The target, a bacterial BON domain-containing protein, posed a problem of mixed chemistry. The site was a stretch of β-strands where exposed hydrophobic side chains lay among acidic and basic ones, so a binder had to cover a greasy surface without stranding the charges around it.

Target sequence: MSQKDDDRAIAKTARGAMARSSLDISELNIVCVGGFIDLQGKVRAPRGGAGTVSVKREFEQIKVLVRSVRGVKDVRGDRVILIEAS

Starting binder, a 93-residue helical minibinder: SETLDDIINRMLEEAQDADTLDENVVVLVKTHKKMKAYAKDHPEDRKEYLNVMKGLLVRFRKVKKLKPKIKASIEKTLAEINKDLAEVKAAEQ

Structure prediction before any mutation:
């Protein structure tokens, strides 16, 4: 199995795990290279939800979850723009 | 116009599509050269792009199953990046 197939499977699993979150990740890009996950783009508060969710806190929990996915060596999301509810 | 984030995104997606770990690194090293050209037109982004490329390449230093030529390329490229970062730091004084 090629490295590309491994990385795409890891990224797909990570995307599935992140999709269970209440956060709006429609503008979030997830890329896996050599088992390293890089997150880029934007993450927003839940659509139609109450404005009580801390996007920053929830995103840190998401990164922890993604780090536990089989094959993930590390997760970086330092360039992700976090947009809190008003 | 194309932003630093757009370039990084495209580079990571190309690297993800590579068939081997050695090819992942080749894409990253190739992108460093392209970003040097970008930085000439966007000097305000130079420090940020250098830090991004450093972070991406440092992760591969611990990967055991890279060919010796690829390992050498990582070290050479990191040395160039660190030299350029030292220049940036000196200019900020």
């Amino acid at each position: 199995m090629s490295q590309k197939d491994d990385d795409r499977a890891i990224a797909k699993t990570a995307r599935g795990a992140m999709a269970r979150s209440s956060l709006d990740i429609s503008e979030l890009n997830i890329v896996c290279v050599g088992g390293f996950i890089d997150l880029q783009g934007k993450v927003r508060a839940p659509r139609g939800g109450a404005g009580t969710v801390s996007v920053k806190r929830e995103f840190e929990q998401i990164k922890v979850l993604v780090r536990s996915v089989r094959g993930v060596k590390d997760v970086r999301g330092d360039r992700v723009i976090l947009i809190e509810a008003s | 116009s194309e932003t630093l984030d757009d370039i990084i995104n495209r580079m990571l997606e190309e690297a993800q599509d590579a068939d081997t770990l050695d090819e992942n690194v080749v894409v990253l090293v190739k992108t460093h050269k392209k970003m040097k050209a970008y930085a000439k037109d966007h000097p305000e982004d130079r420090k940020e792009y250098l830090n991004v490329m450093k972070g991406l390449l440092v992760r591969f230093r611990k990967v055991k199953k890279l060919k010796p030529k690829i390992k050498a390329s990582i070290e050479k490229t990191l040395a160039e990046i660190n030299k350029d970062l030292a220049e940036v730091k000196a200019a900020e004084q």

Every structure and outcome here was predicted by a model, and none was tested at the bench. Each variant made swaps in the binder and was compared with the parent, the best design up to that point.

## Variant 1: positions 20 and 59

Thr20 to His came with Arg59 to Gly. The threonine had grazed the target's Gln3, while the arginine lay against its Phe36 and Arg76 and formed a salt bridge with Asp38. Predicted recognition deteriorated, and no reliable binding geometry emerged. Losing the arginine was a plausible cause, though the swaps were not separated.

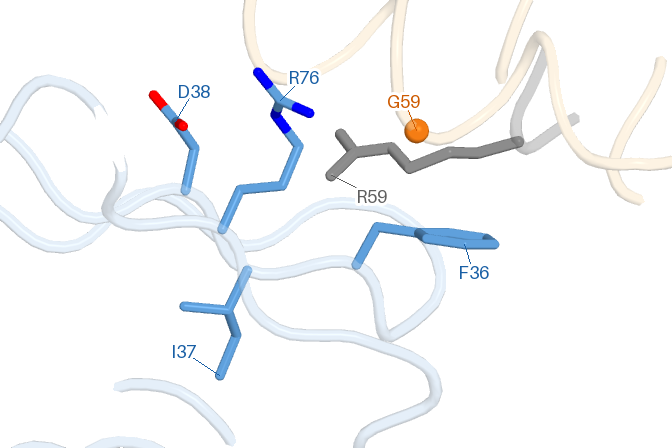
Arg59 to Gly near the target's Phe36, Ile37, Asp38 and Arg76, with the old side chain gray, the new orange and target residues blue. These views use one predicted model apiece and draw its polar contacts as dashes; the discussion ignores those that don't recur across predictions.

## Variant 2: positions 17 and 56

Asp17 to Ser and Leu56 to Phe replaced a salt bridge to the target's Arg8 and a glancing contact with its Asp38. In silico, affinity was on par with the parent's, and the parent stayed. The serine only brushed the target's Lys4, while the phenylalanine settled against Asp38, so a loss and a gain may have cancelled.

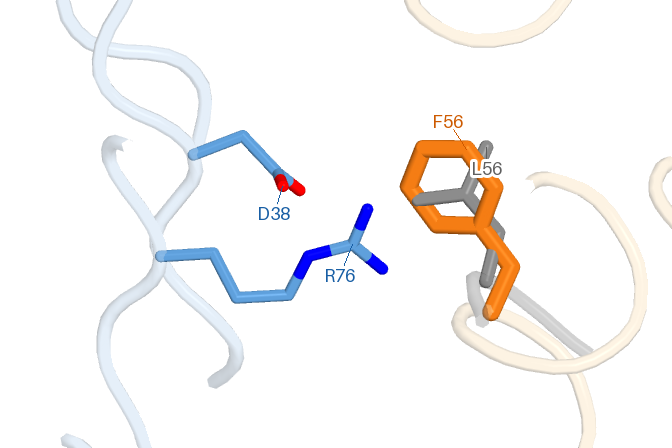
Leu56 to Phe beside the target's Asp38 and Arg76.

## Variant 3: position 12

Leu12 to Tyr changed a first-helix residue resting on the target's Val31 and Asp38. The variant gained greatly in predicted affinity and became the parent. Tyrosine kept those contacts, reached the target's Gln40 and hydrogen-bonded to Asp38, while the binder's Arg59 picked up the target's Asp74 and Ile37 backbone. A ring tipped with a hydroxyl probably suited this border between greasy and polar surface.

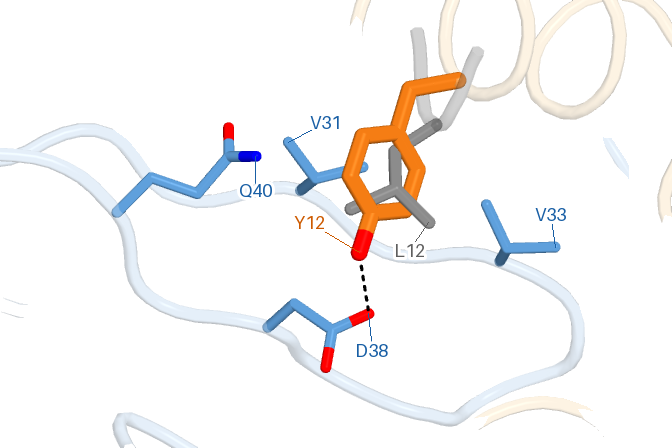
Leu12 to Tyr among the target's Val31, Val33, Asp38 and Gln40.

## Variant 4: position 63

Val63 to Ala trimmed a loop residue that leaned on the target's Phe36. The model classed this as strongly affinity-reducing. Alanine made no lasting contact, and the binder's Arg59 lost its hold on the target's Ile37, Asp74 and Arg76. The valine apparently both covered the ring and steadied its neighbor.

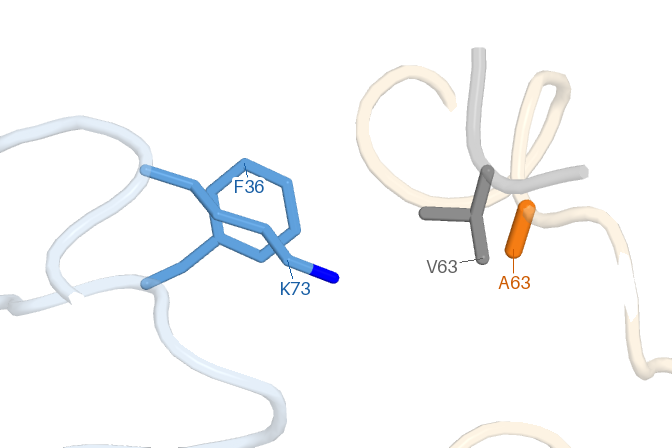
Val63 to Ala near the target's Phe36 and Lys73.

## Variant 5: positions 12 and 59

Tyr12 to Met and Arg59 to Tyr altered two partners of the target's Asp38, one hydrogen-bonded to it and the other salt-bridged to both it and Asp74. The modelled grip was far looser, and the binder could not be placed with confidence. Taking both polar partners from that acidic patch was a likely explanation.

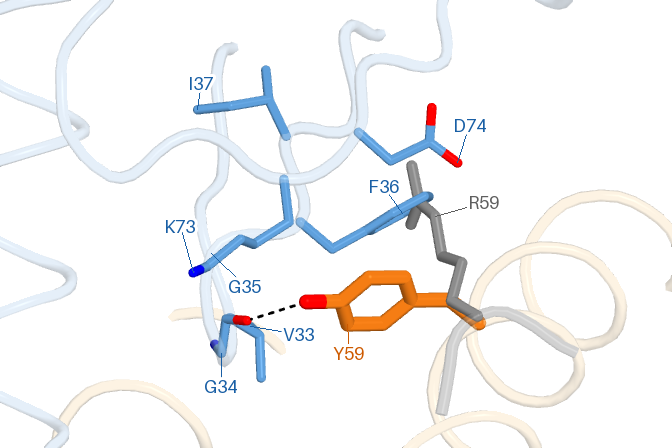
Arg59 to Tyr with the target's Val33 to Ile37, Lys73 and Asp74.

## Variant 6: positions 19 and 60

Asp19 to Asn accompanied Phe60 to Glu. The aspartate had touched the target's Ser2, bonded backbone to backbone with Gln3 and paired with Lys4; the phenylalanine lay on its Phe36. Predicted recognition deteriorated sharply, leaving no trustworthy arrangement. Neutralizing a salt bridge or putting a carboxylate against an aromatic ring could each have been costly.

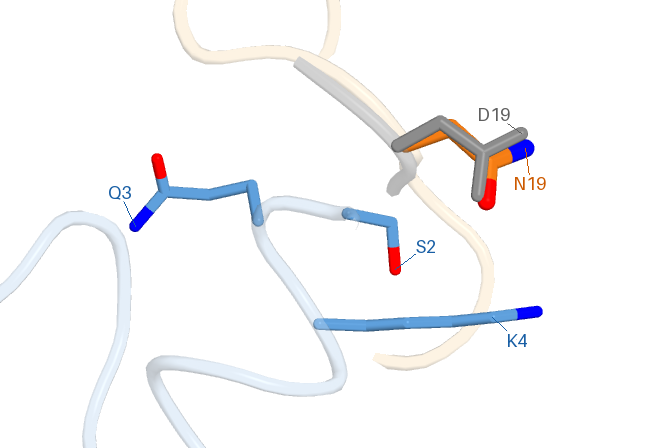
Asp19 to Asn near the target's Ser2, Gln3 and Lys4, with the variant laid onto the parent's pose.

## Variant 7: positions 17 and 56

Asp17 to Asn and Leu56 to Ala revisited the salt bridge to the target's Arg8 and the light touch on its Asp38. Computed affinity declined. Asparagine kept a hydrogen bond to Arg8, and alanine merely skimmed the target's Arg76. Since losing that salt bridge had been tolerated alongside Phe56, I suspected the smaller side chain at 56.

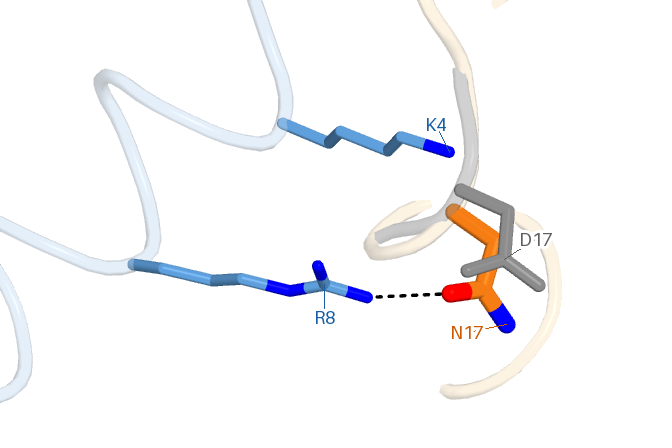
Asp17 to Asn near the target's Lys4 and Arg8.

## Variant 8: positions 21 and 56

Leu21 to Ile was paired with Leu56 to Trp. The first leucine sat on the target's Gln3 and Gly34, and the second scarcely reached its Asp38. The variant gained predicted affinity, and both swaps passed into the parent. Isoleucine made only faint contacts, but tryptophan spread over the target's Val31, Val33, Phe36 and Asp38. Covering that largely hydrophobic strip was the likelier source of the gain.

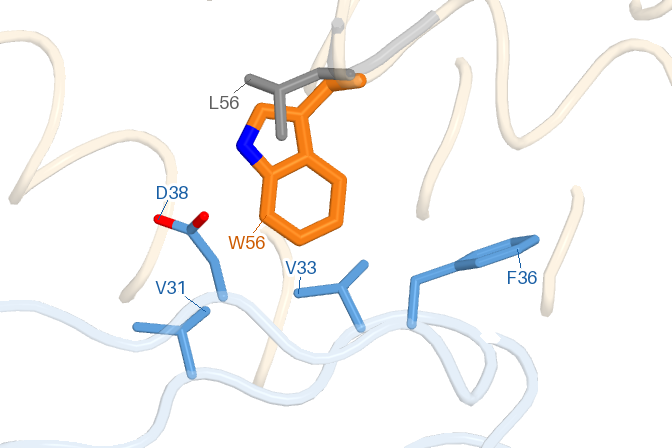
Leu56 to Trp over the target's Val31, Val33, Phe36 and Asp38.

## Variant 9: position 24

Asn24 to Gln lengthened a second-helix residue that touched the target's Val33 and hydrogen-bonded to the Gly34 backbone. The prediction was affinity-neutral, and the swap was not kept. Glutamine preserved both contacts and added a hydrogen bond to the target's Asp7, which perhaps did little better than water would have.

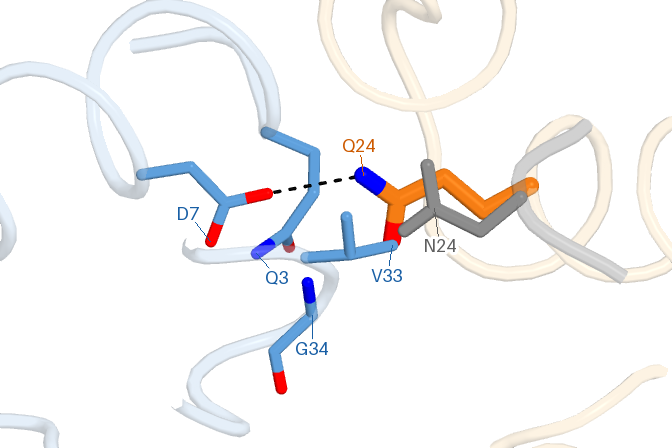
Asn24 to Gln with the target's Gln3, Asp7, Val33 and Gly34.

## Variant 10: positions 15 and 60

Ala15 to Asn and Phe60 to Trp changed two residues on the target's Val33, with the phenylalanine also covering Gly34 and Phe36. The modelled grip was much looser. The binder shifted, asparagine found no stable partner and tryptophan held only Phe36. Backbone bonds from the binder's Ala18 and Asp19 to the target's Lys4 and Gln3 broke, suggesting that the larger side chains did not fit.

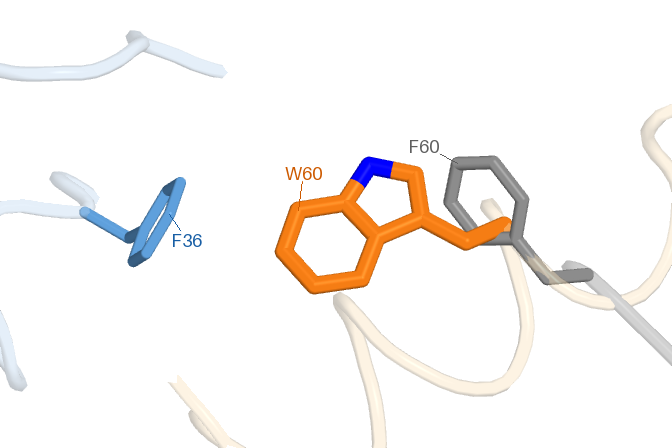
Phe60 to Trp beside the target's Phe36, with the old binder laid onto the new pose.

## Variant 11: positions 12 and 60

Tyr12 to Leu came with Phe60 to Tyr. The original tyrosine had engaged the target's Val31, Asp38 and Gln40, and the phenylalanine its Val33, Gly34 and Phe36. Predicted recognition deteriorated. Leucine kept only Val31, and the new tyrosine only Phe36. Undoing the earlier gain at 12 could have sufficed, so the cost at 60 remained uncertain.

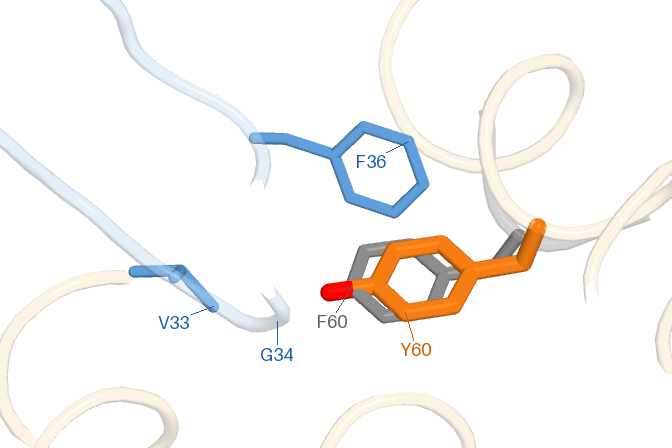
Phe60 to Tyr near the target's Val33, Gly34 and Phe36.

## Variant 12: position 55

Gly55 to Ser added a side chain where the third helix's backbone had hydrogen-bonded to the target's Arg76. In silico, affinity matched that of the parent, which was retained. Serine also bonded to Arg76, apparently trading one polar contact for another.

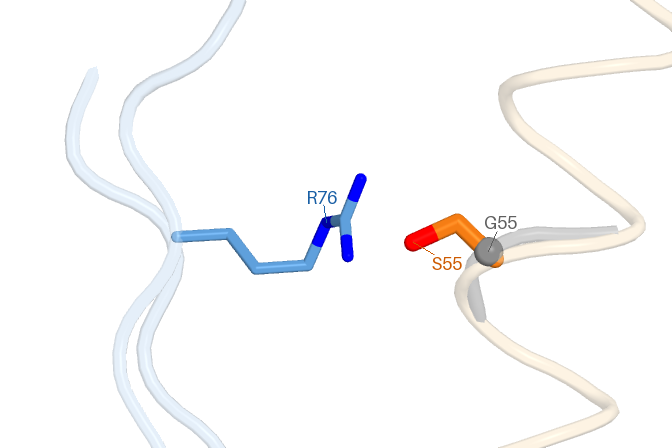
Gly55 to Ser beside the target's Arg76.

## Variant 13: position 72

Ala72 to Glu placed a charge on the fourth helix, where alanine had no persistent contact with the target. The variant was predicted to keep the parent's affinity and was not adopted. Glutamate made no contact either, as expected away from the interface.

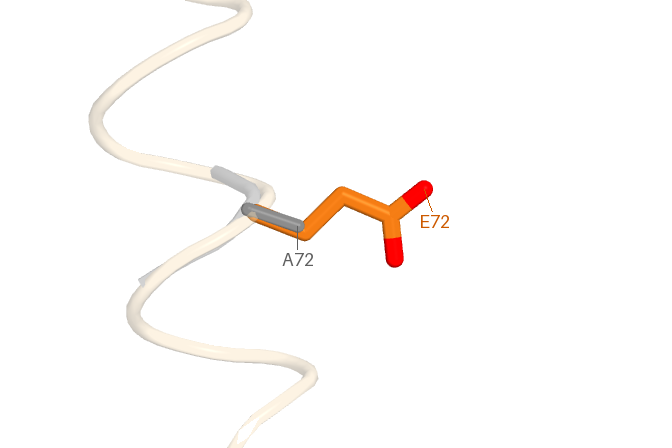
Ala72 to Glu, with no target residue close enough to be drawn.

## Variant 14: positions 21 and 55

Ile21 to Leu was combined with Gly55 to Trp. Isoleucine had skirted the target's Gln3, Gly34 and Lys73, and glycine offered only its backbone bond to Arg76. The model classed the pair as affinity-enhancing, making this the new parent. Leucine settled back on Gln3 and Gly34, while tryptophan lay across the target's Phe36, Asp74, Val75 and Arg76. The broad ring probably buried surface beyond serine's reach, although leucine may have contributed.

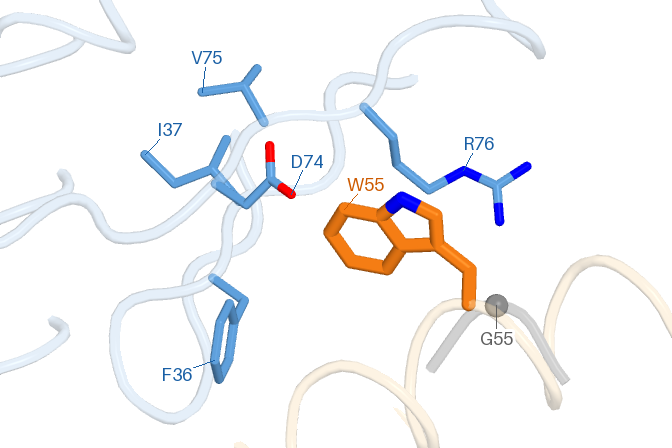
Gly55 to Trp with the target's Phe36, Ile37, Asp74, Val75 and Arg76.

## Variant 15: positions 8 and 59

Ile8 to Tyr joined Arg59 to Met. Isoleucine had grazed the target's Arg79, while the arginine lay along its Phe36 and Asp74 and paired with the latter's charge. The computed grip was far looser. Tyrosine still only grazed Arg79, and methionine kept the packing without the salt bridge. The binder's Asp5 and Asn9 also lost their bonds to the target's Arg79 and Gln40, so either swap could have been responsible.

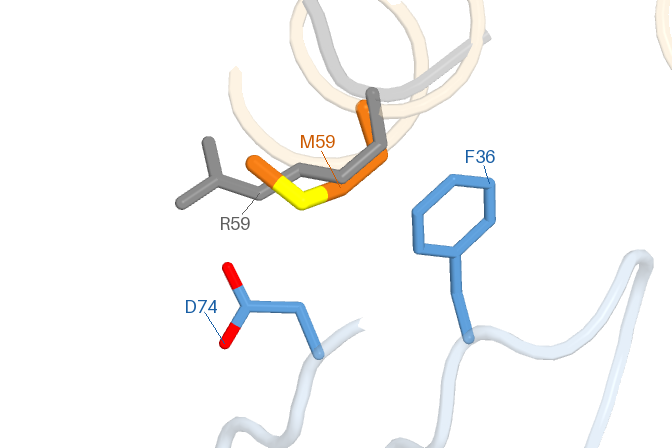
Arg59 to Met against the target's Phe36 and Asp74.

## Variant 16: position 59

Arg59 to Tyr, made alone, changed the same partner of the target's Phe36 and Asp74. Predicted recognition deteriorated sharply. Tyrosine touched both and even hydrogen-bonded to Asp74, though the binder's Trp55 lost contact with that aspartate. A neutral donor apparently could not replace the positive charge, in keeping with every other swap here.

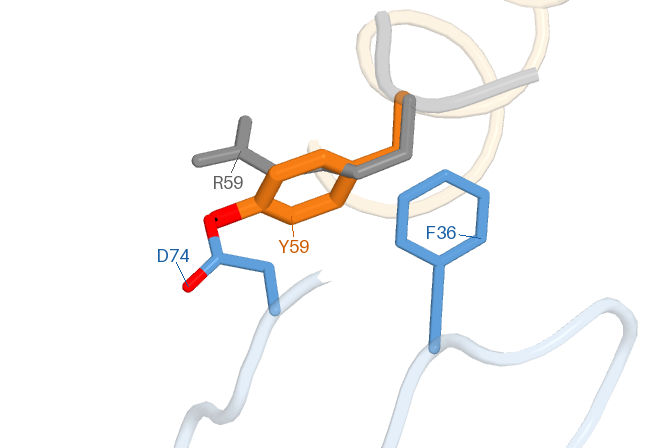
Arg59 to Tyr against the target's Phe36 and Asp74.

## Variant 17: positions 15 and 21

Ala15 to Val and Leu21 to Trp enlarged residues resting, respectively, on the target's Val33 and on its Gln3 and Gly34. Computed affinity declined. Both new side chains touched Val33, and tryptophan kept Gly34 but left Gln3. The binder's Asn24 came off Val33 and its Asp19 lost the backbone bond to Gln3, which suggested crowding.

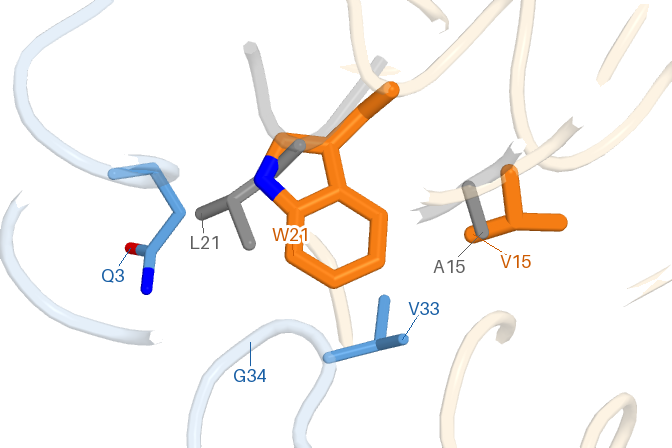
Leu21 to Trp and Ala15 to Val near the target's Gln3, Val33 and Gly34.

## Variant 18: positions 8 and 48

Ile8 to Val and Glu48 to Leu both bordered the target's Arg79, which isoleucine brushed and glutamate held in a salt bridge. The variant lost predicted affinity. Valine brushed Arg79 much as before, while leucine made no lasting contact, pointing to the missing charge pair.

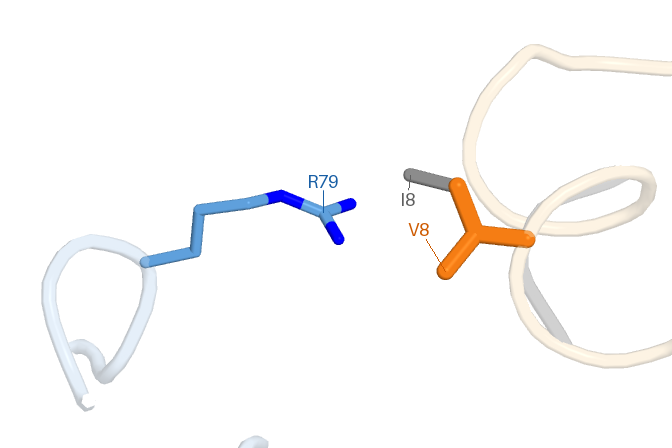
Ile8 to Val near the target's Arg79.

## Variant 19: positions 48 and 60

Glu48 to Tyr and Phe60 to Met replaced that same salt bridge and the ring covering the target's Val33, Gly34 and Phe36. The prediction was strongly affinity-reducing. Tyrosine lay against the target's Arg79 and hydrogen-bonded to it, but methionine hardly reached Phe36, and the binder's Val63 came off that ring too. Both the lost charge and the loosened hydrophobic cluster may have mattered.

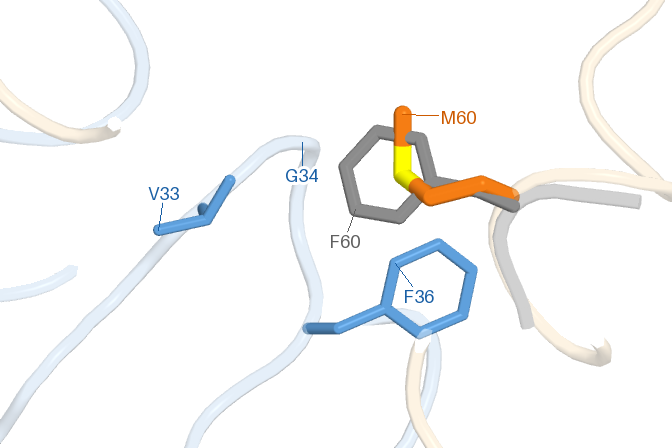
Phe60 to Met near the target's Val33, Gly34 and Phe36.

## The resulting design

The best design was variant 14, which differed from the start by Leu12 to Tyr, Gly55 to Trp and Leu56 to Trp. Its predicted binding was far better than the starting binder's, and its interface was modelled with confidence.

Final sequence: SETLDDIINRMYEEAQDADTLDENVVVLVKTHKKMKAYAKDHPEDRKEYLNVMKWWLVRFRKVKKLKPKIKASIEKTLAEINKDLAEVKAAEQ

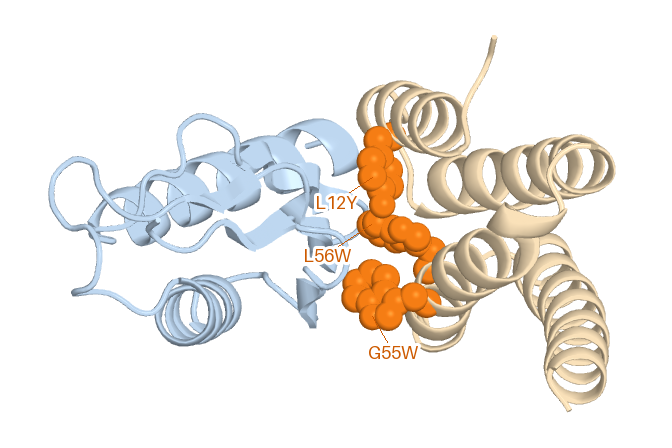
The final complex, with the target pale blue, the binder pale orange and side chains differing from the start as orange spheres.

The predictions favored broad hydrophobic cover of the target's Val33 and Phe36, supplied by the binder's Trp55, Trp56, Phe60 and Val63. They also favored tyrosine at binder position 12, spanning the target's Val31 and Gln40 while hydrogen-bonding to Asp38. Around that core they preferred complementary charges: most clearly the binder's Arg59 against the target's Asp74 and, on evidence from paired swaps only, Glu48 against Arg79 and Asp19 against Lys4.

The changes to avoid were shrinking the binder's Val63, neutralizing Arg59 and, less certainly, replacing Phe60 or enlarging Ala15 and Leu21. An extra hydrogen bond at the rim or a charge away from the interface brought no predicted benefit. Bulk appeared to help where it covered open target surface while leaving the neighboring charges paired.